# Editing a minibinder against a clostridial DUF6922 protein

The target is a DUF6922 domain-containing protein from Clostridia, possibly one domain of a longer chain.

Target sequence: MKLEVKRVEKTLPEEFKVYFWDVELCDLNIEKHKRFIIERILNFGDHRALKWVLSNYDEATIKEVVQNSRNLTPKTARFWQYYFKLSEEEMRCFIKH

Starting binder: SRLAEEIRRRFEELAKERDPGEEVLDLVLSAGLSEKARRAVRRRWEEAIGDEEFIYLVVSSREERVSFYKPVLEDLLKVVEENQ

Predicted starting complex, target first:
């Protein structure tokens, strides 16, 4: 059984283009652009988009993005801080410059 | 503090009986806070939680939601201490 993982598994659902207004969806690769995709959907996605992220990335990957992103909204950063039980010092979004 | 310990105890009792949610905010607000502390607690809740439906989506079991709300409670208690 070959090529069962064509472009379909590696592309975002079309309904998500509203969250990626500044790029073409066909240019996004789920693995190569995972930080960008996760950040955008955690910040702006609806419940369906969020379920998609949780289904397509393991929690360790999401946690690494949460800890190292400077682009999360305050609400997004707080929710995932509580979810992952992180201190403010473990998250770039809360570290002061 | 004695206040924070009482609130934690009441949270544990609440969590045995029901799925925690906005009751956590109410628990903290019922503790005889200064007006400054009350406003700060409400602001943190609105900024951090806001929509409980989102939490039910992501945190899918009651036990996990209890675990989620423990750090929320501690954060609100820190806000109380900073604003009393």
């Amino acid at each position: 059984m070959k090529l069962e993982v064509k472009r379909v598994e590696k592309t975002l659902p079309e309904e998500f283009k509203v969250y990626f207004w500044d790029v073409e969806l066909c240019d996004l690769n789920i693995e190569k652009h995972k930080r960008f995709i996760i950040e955008r959907i955690l910040n702006f996605g609806d419940h369906r988009a969020l379920k998609w992220v949780l289904s397509n990335y393991d929690e360790a990957t999401i946690k690494e993005v949460v800890q190292n992103s400077r682009n999360l909204t305050p609400k997004t950063a707080r929710f995932w801080q509580y979810y992952f039980k992180l201190s403010e010092e473990e998250m770039r979004c809360f570290i002061k410059h | 503090s004695r206040l924070a310990e009482e609130i934690r105890r009441r949270f544990e009792e609440l969590a045995k009986e029901r799925d925690p949610g906005e009751e956590v905010l109410d628990l903290v607000l019922s503790a005889g806070l200064s007006e400054k502390a009350r406003r700060a607690v409400r602001r943190r809740w609105e900024e951090a939680i806001g929509d409980e439906e989102f939490i039910y989506l992501v945190v899918s079991s009651r036990e996990e939601r209890v675990s989620f709300y423990k750090p929320v409670l501690e954060d609100l208690l820190k806000v109380v201490e900073e604003n009393q």

All structures and binding effects described here are computed, and only experiments could confirm them.

## A48I

Binder Ala48, in helix 3, rests against target Arg78 and Tyr82. Does a bulkier isoleucine suit this spot?

Result: The edit is predicted to be deleterious. Ile48 touches the same residues, but binder Ile49 loses its contact with target Tyr82, suggesting that the added bulk displaces its neighbour. The starting design remains the current lead.

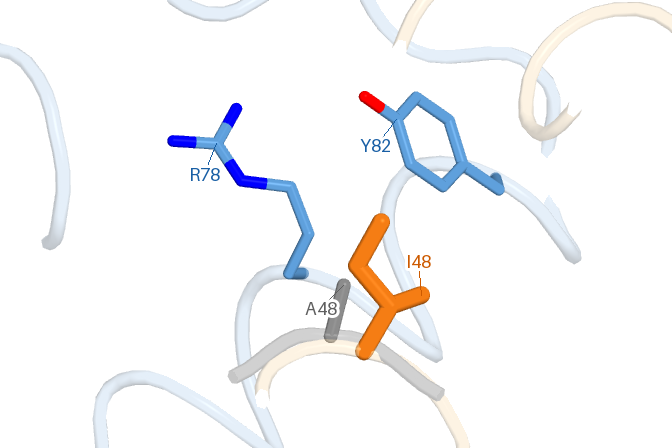
A48I beside target Arg78 and Tyr82, with the old side chain gray, the new one orange and target residues blue. Dashes in these pictures mark polar contacts in a single prediction; the text goes by what most predictions agree on, which may be fewer bonds.

## D75N

Binder Asp75, in helix 5, hydrogen-bonds to and packs against target Tyr82, near the like-charged target Glu88. What if it becomes an uncharged asparagine?

Result: By the model, the mutant is much less likely to bind. Asn75 keeps both interactions with Tyr82, and binder Glu53 gains contact with target His47. The negative charge may matter, perhaps because target Arg78 is nearby.

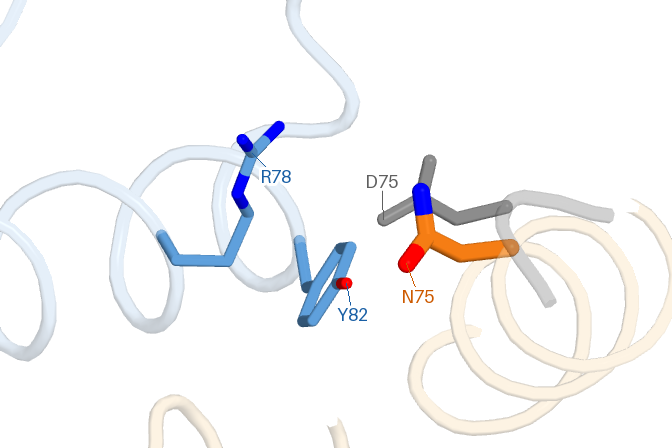
D75N with target Arg78 and Tyr82.

## V59K + V72R

Binder Val59, in a loop, touches target Tyr83, while Val72 in helix 5 touches target Tyr82. Can long, positive side chains replace them?

Result: The pair is predicted to be strongly deleterious, and no reliable bound arrangement emerges. The tyrosines may need compact, nonpolar partners, though either edit could be responsible.

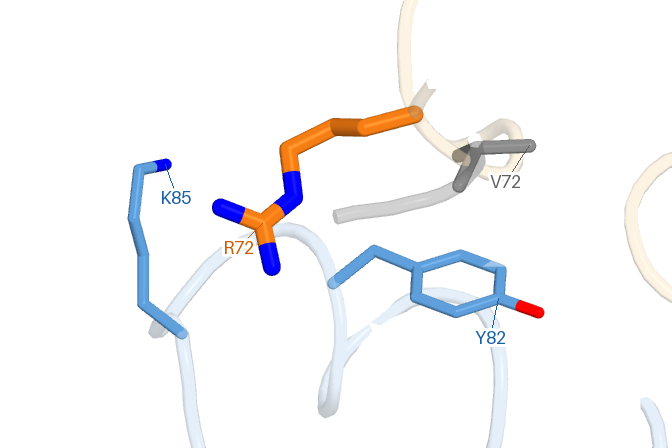
V72R near target Tyr82 and Lys85, with the mutant laid onto the earlier design's pose.

## P71D

Binder Pro71, in helix 5, lies against target Tyr82. How does a negative aspartate fare here?

Result: Binding becomes far less likely in the model. Asp71 forms a salt bridge with target Lys85, but both it and binder Ile49 lose contact with Tyr82. An exposed charge pair probably cannot repay the lost nonpolar packing.

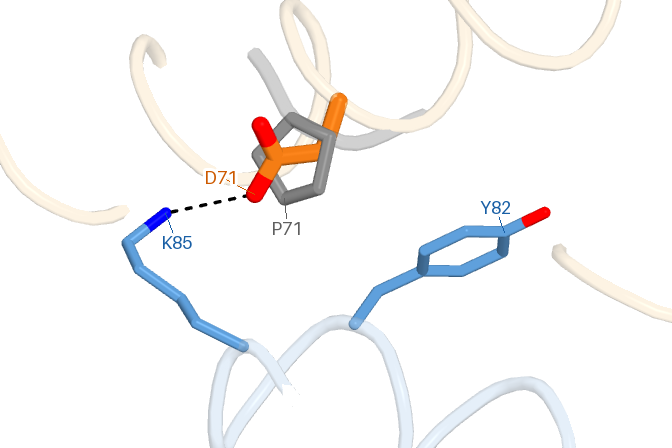
P71D with target Tyr82 and Lys85.

## A48L

Leucine branches farther from the backbone than isoleucine. Can it replace binder Ala48 against target Arg78 and Tyr82?

Result: The prediction is deleterious. Leu48 keeps those contacts and binder Asp51 gains a hydrogen bond to target His47, but binder Ile49 again leaves Tyr82. Size, more than branching, appears to be the problem.

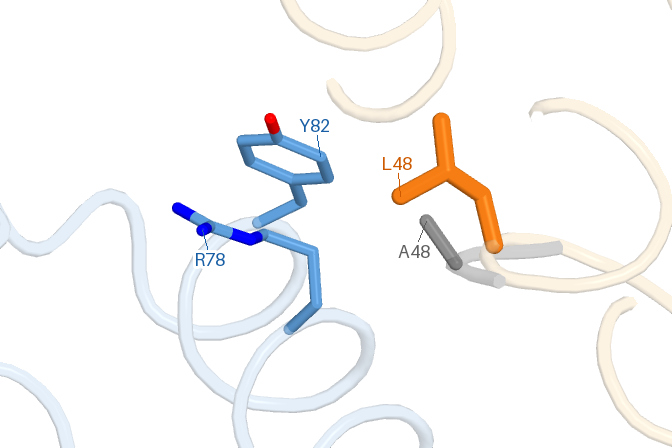
A48L with target Arg78 and Tyr82.

## F68W

Binder Phe68, in helix 5, nestles among target Phe79, Tyr82 and Tyr83. What does tryptophan's larger ring system do?

Result: This mutant is less likely to bind, according to the model. Trp68 keeps the aromatic contacts and adds a hydrogen bond to the backbone of target Phe79. The contacts do not explain the decline, though a tight fit is plausible.

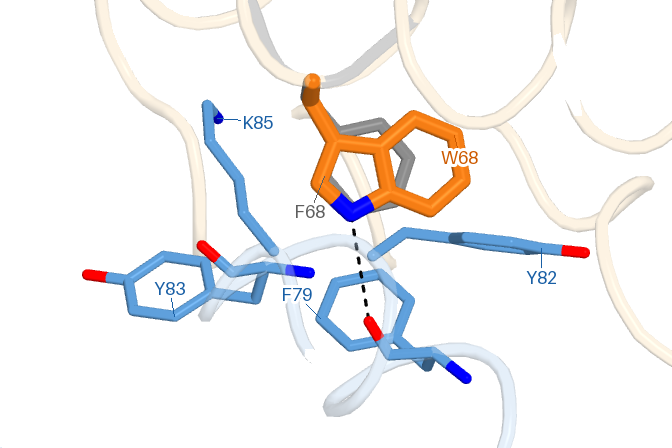
F68W among target Phe79, Tyr82, Tyr83 and Lys85.

## D75E

Glutamate carries the same charge as binder Asp75 on a longer side chain. Can it take over the hydrogen bond and packing with target Tyr82?

Result: A strongly deleterious effect is predicted, and the model cannot place the binder with confidence. Taken with D75N, this suggests that reach matters as well as charge.

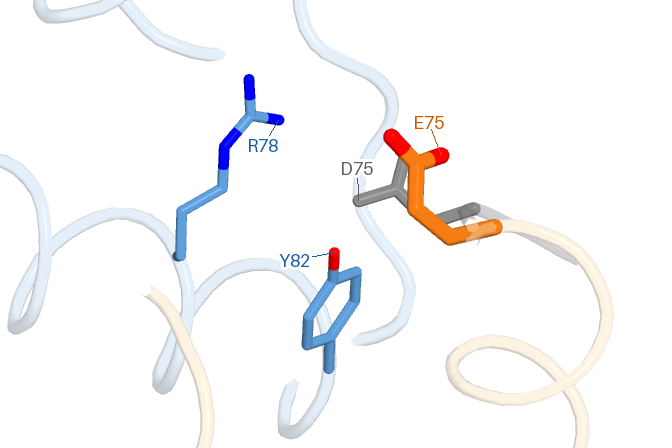
D75E with target Arg78 and Tyr82.

## A48S + F54H

Binder Ala48 touches target Arg78 and Tyr82, and Phe54 in helix 4 leans on target Leu50 and Phe79. What happens when both become more polar?

Result: The pair is predicted to be beneficial and becomes the current lead. Ser48 keeps alanine's contacts. His54 keeps phenylalanine's while also packing against and hydrogen-bonding to target His47, and binder Leu57 now reaches target Leu50. Adding polarity with little change in size may suit these sites, but neither edit can be credited alone.

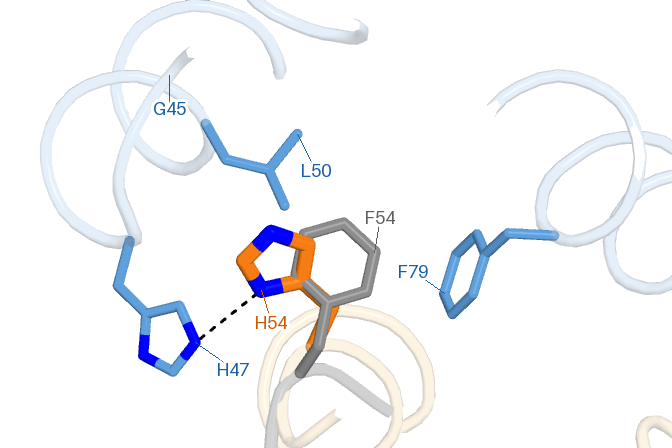
F54H with target Gly45, His47, Leu50 and Phe79.

## E47L

Binder Glu47, in helix 3, only grazes target Pro74 and Lys75. How does a nonpolar leucine behave there?

Result: The model finds the mutant much less likely to bind than the current lead and yields no dependable pose. Such faint contacts do not explain this, although glutamate may offer longer-range attraction to the target's positive residues.

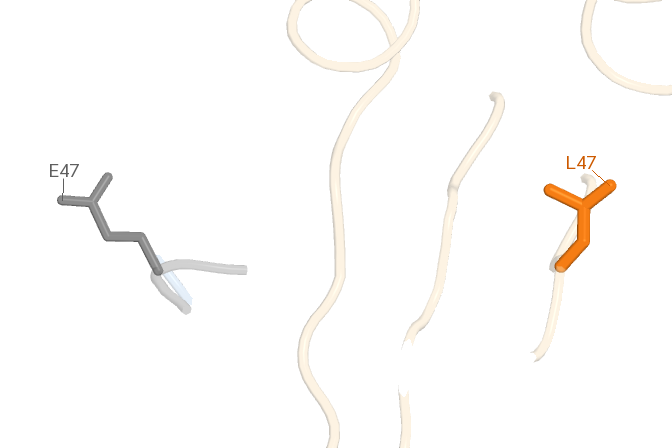
E47L, with the mutant laid onto the earlier design's pose and no target residue close enough to draw.

## D75Y

Binder Asp75 packs against and hydrogen-bonds to target Tyr82. Could a tyrosine, with its ring and hydroxyl, do the same?

Result: The edit is predicted to be severely deleterious, leaving the binder's placement uncertain. Tyrosine is both larger and uncharged, so it probably combines the drawbacks of glutamate and asparagine.

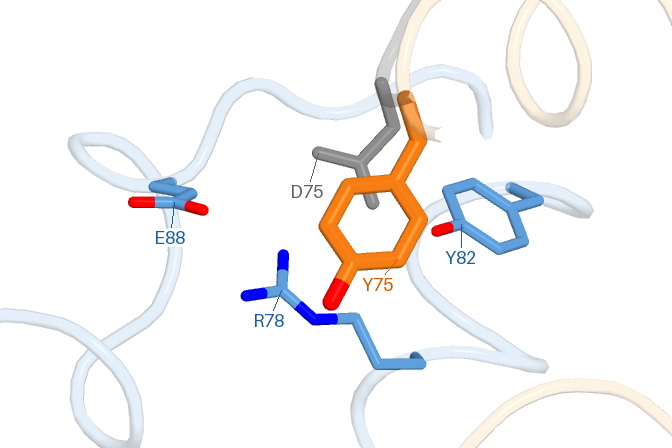
D75Y with target Arg78, Tyr82 and Glu88.

## G50A + I55S

Binder Gly50, in a loop, brushes target Lys75, and Ile55 in helix 4 sits against target Phe79. What follows from enlarging one and shrinking the other?

Result: By the model, binding is far less likely, and no convincing complex forms. Serine would withdraw nonpolar surface from Phe79, a plausible cause, but the two edits are not separated.

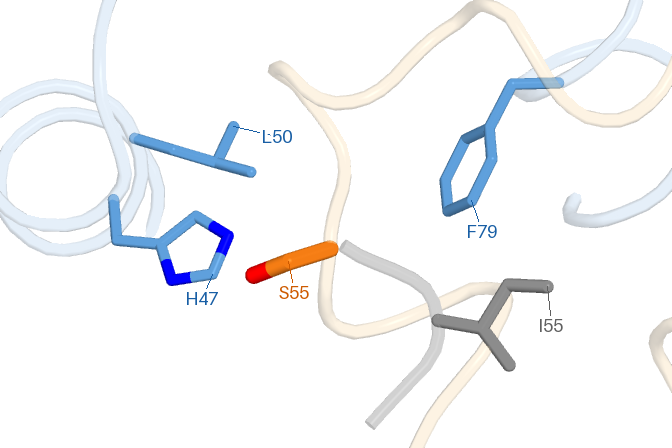
I55S near target His47, Leu50 and Phe79, with the mutant laid onto the earlier design's pose.

## F68Y + D75S

Binder Phe68 contacts target Phe79, Tyr82 and Tyr83, while Asp75 hydrogen-bonds to and packs on Tyr82. Do hydroxyl-bearing replacements fit?

Result: Together they are predicted to be strongly deleterious. Both new residues keep these interactions, and binder Ser48 gains a hydrogen bond to Tyr82 as Ile49 loses contact with it. Losing the charge at binder position 75 would echo D75N, though Tyr68 may contribute.

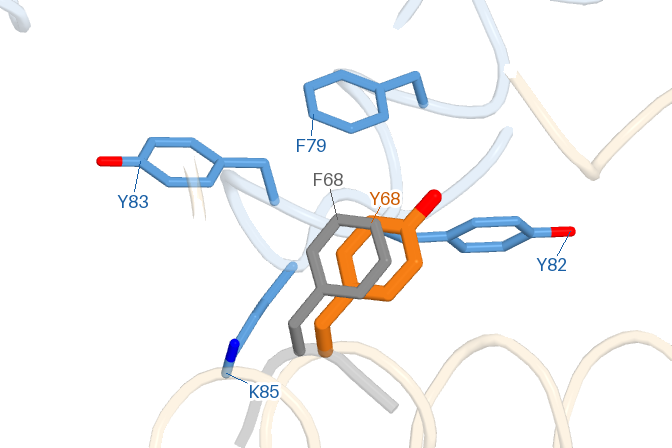
F68Y among target Phe79, Tyr82, Tyr83 and Lys85.

## E53M + L57A

In helix 4, binder Glu53 skims target His47, and Leu57 touches target His47 and Leu50. What do methionine and alanine change?

Result: The predicted effect is neutral, so the current lead stays. Met53 has no lasting target contact, Ala57 touches only His47, and binder Val58 picks up target Leu54. This edge of the interface seems forgiving, unless the edits offset each other.

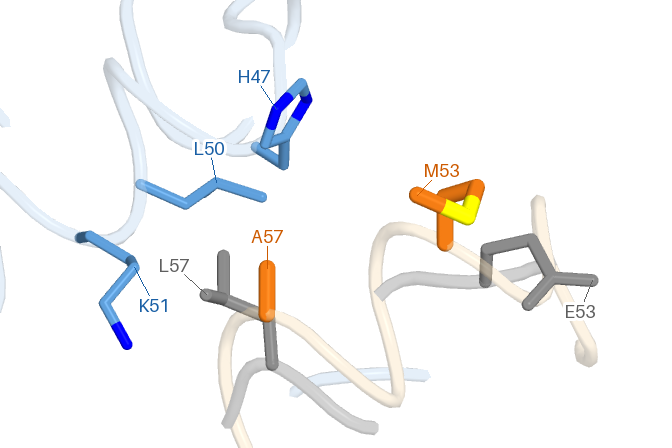
E53M + L57A with target His47, Leu50 and Lys51.

## F68I

Binder Phe68 presents its ring to target Phe79, Tyr82 and Tyr83. Is a nonpolar side chain without a ring enough?

Result: The mutant is much less likely to bind, by the model. Ile68 loses Phe79 and scarcely reaches the tyrosines, while binder His54 and Leu57 lose target Leu50. With tryptophan also unfavorable, the site appears to fit phenylalanine's size and flat shape.

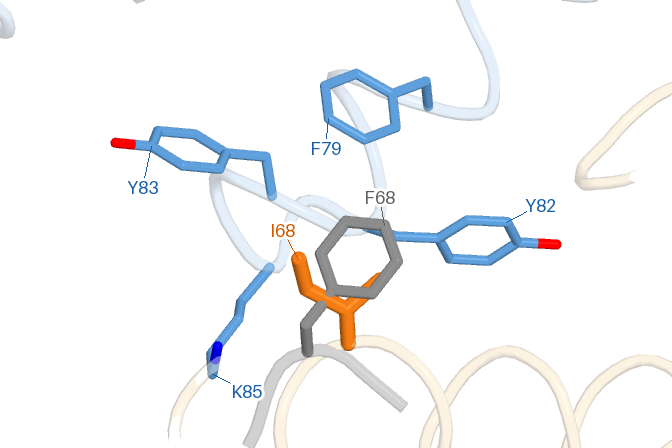
F68I among target Phe79, Tyr82, Tyr83 and Lys85.

## H54T

Binder His54 hydrogen-bonds to target His47 and packs against His47, Leu50 and Phe79. Can the smaller threonine stand in?

Result: The swap is predicted to be neutral and is not kept. Thr54 retains the hydrogen bond but packs only on Phe79. Elsewhere, binder Glu46 gains a backbone hydrogen bond with target Lys75, and binder Asp75 forms a salt bridge with target Arg78. These may compensate, and a ring seems dispensable here.

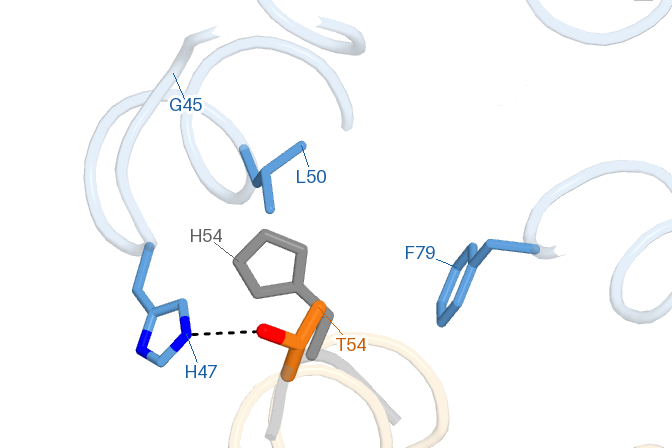
H54T with target Gly45, His47, Leu50 and Phe79.

## S67K + K78I

In helix 5, binder Ser67 hydrogen-bonds to target Lys85, while binder Lys78 has no persistent target contact. How do lysine and isoleucine do in their places?

Result: The model predicts a large deleterious effect. Lys67 hardly meets Lys85, and Ile78 makes no stable contact. Trading a hydrogen bond for like charges is a likely cause, though an indirect effect of K78I remains possible.

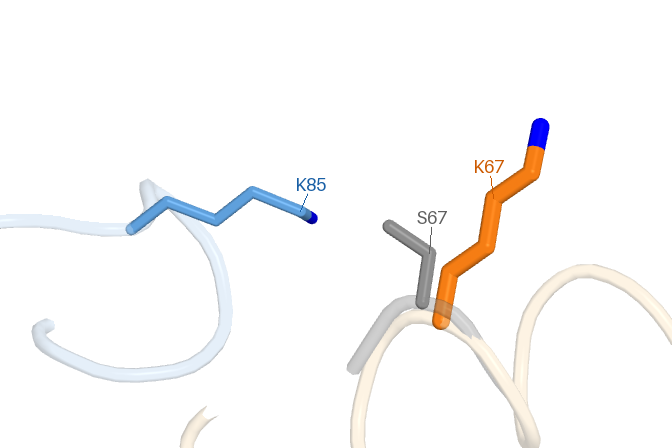
S67K with target Lys85.

## E52K

Binder Glu52, in a loop, makes only glancing contact with target Lys75. Does reversing its charge matter?

Result: The mutant is about as likely to bind as the current lead, by the model, and is not adopted. Lys52 packs against Lys75 despite their like charges, perhaps because flexible lysines can keep their tips apart.

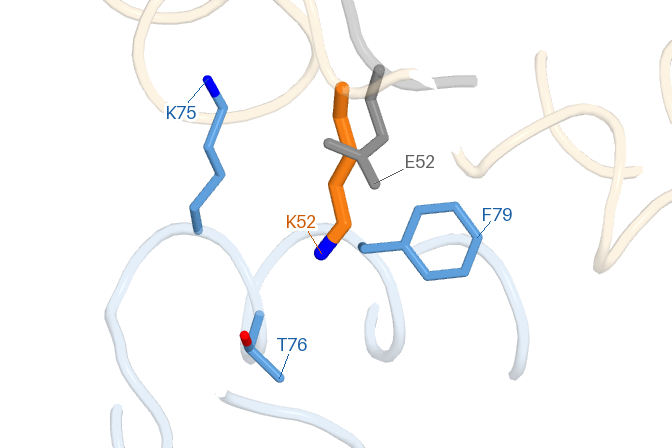
E52K with target Lys75, Thr76 and Phe79.

## P71V

Binder Pro71 rests on target Tyr82. What does valine, of similar size, do in its place?

Result: This edit is predicted to be beneficial and joins A48S + F54H in the current lead. Val71 packs against both Tyr82 and target Lys85. Binder Arg44 now packs on target Arg78, and binder Glu53 makes a backbone hydrogen bond with target His47. Unlike aspartate, valine preserves the nonpolar contact and extends it, which probably explains the difference.

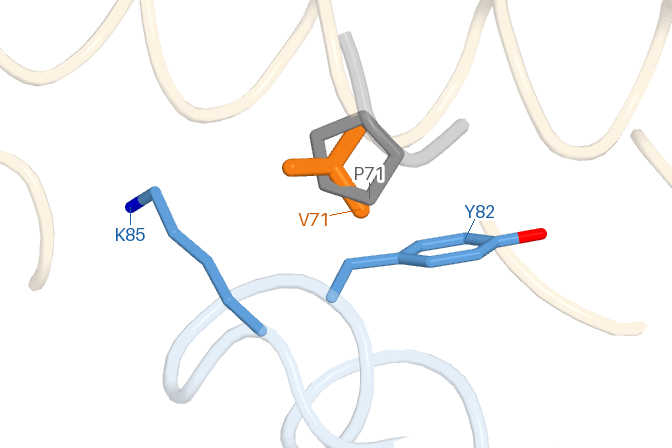
P71V with target Tyr82 and Lys85.

## R18K + G50L

Binder Arg18, in a loop, has no regular target contact, and Gly50 lightly touches target Lys75. What do lysine and leucine bring?

Result: The predicted outcome is neutral, and neither edit is kept. Lys18 stays out of contact, while Leu50 of the binder packs against target Lys75 and Phe79. However, binder Arg44 loses its packing on target Arg78, and binder Glu53 and His54 lose their hydrogen bonds to target His47. Gains and losses may cancel.

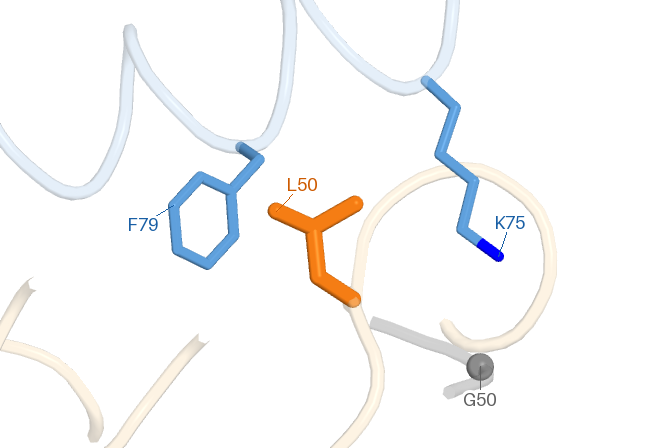
G50L with target Lys75 and Phe79, with the old binder laid onto the new pose.

## The best design

The best design carries A48S + F54H + P71V. By the model, it is far more likely to bind than the starting design, and its interface is predicted with confidence.

Final sequence: SRLAEEIRRRFEELAKERDPGEEVLDLVLSAGLSEKARRAVRRRWEESIGDEEHIYLVVSSREERVSFYKVVLEDLLKVVEENQ

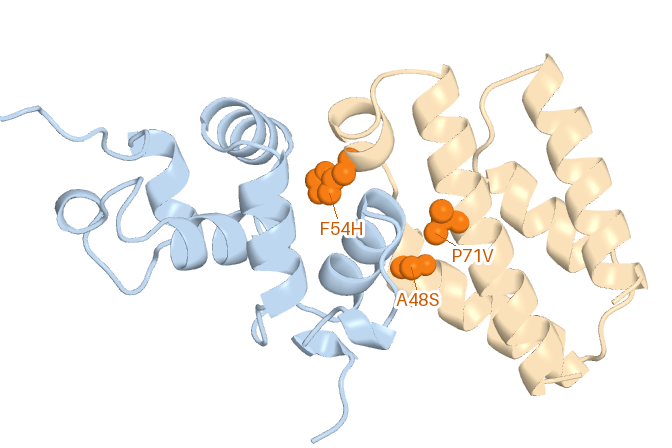
The final complex, with the target pale blue, the binder pale orange and side chains that differ from the start as orange spheres.

## What this target wants from a binder

The predictions favor close nonpolar packing around target Phe79, Tyr82 and Tyr83. Binder Phe68 touches all three and is preferred over both tryptophan and isoleucine. Binder Ile49, Ile55, Val58, Val59 and Val72 surround this patch, though none was changed alone. Valine is favored at binder position 71, where it spans target Tyr82 and Lys85.

Among polar positions, the model favors a short, negative Asp75 on the binder, hydrogen-bonded to target Tyr82. Binder position 48 does best with a small residue, and position 54 accepts histidine or threonine, each able to hydrogen-bond to target His47. Binder Glu47 is worth keeping despite its faint contacts, as is Ser67, on less direct evidence. Binder positions 50, 52, 53 and 57 appear more tolerant.

The predictions disfavor bulk at binder position 48, every replacement tried for Asp75, and charged or polar side chains in place of the nonpolar ones around the target's aromatic patch. An added hydrogen bond or salt bridge does not by itself improve predicted binding, particularly when packing against target Tyr82 is lost.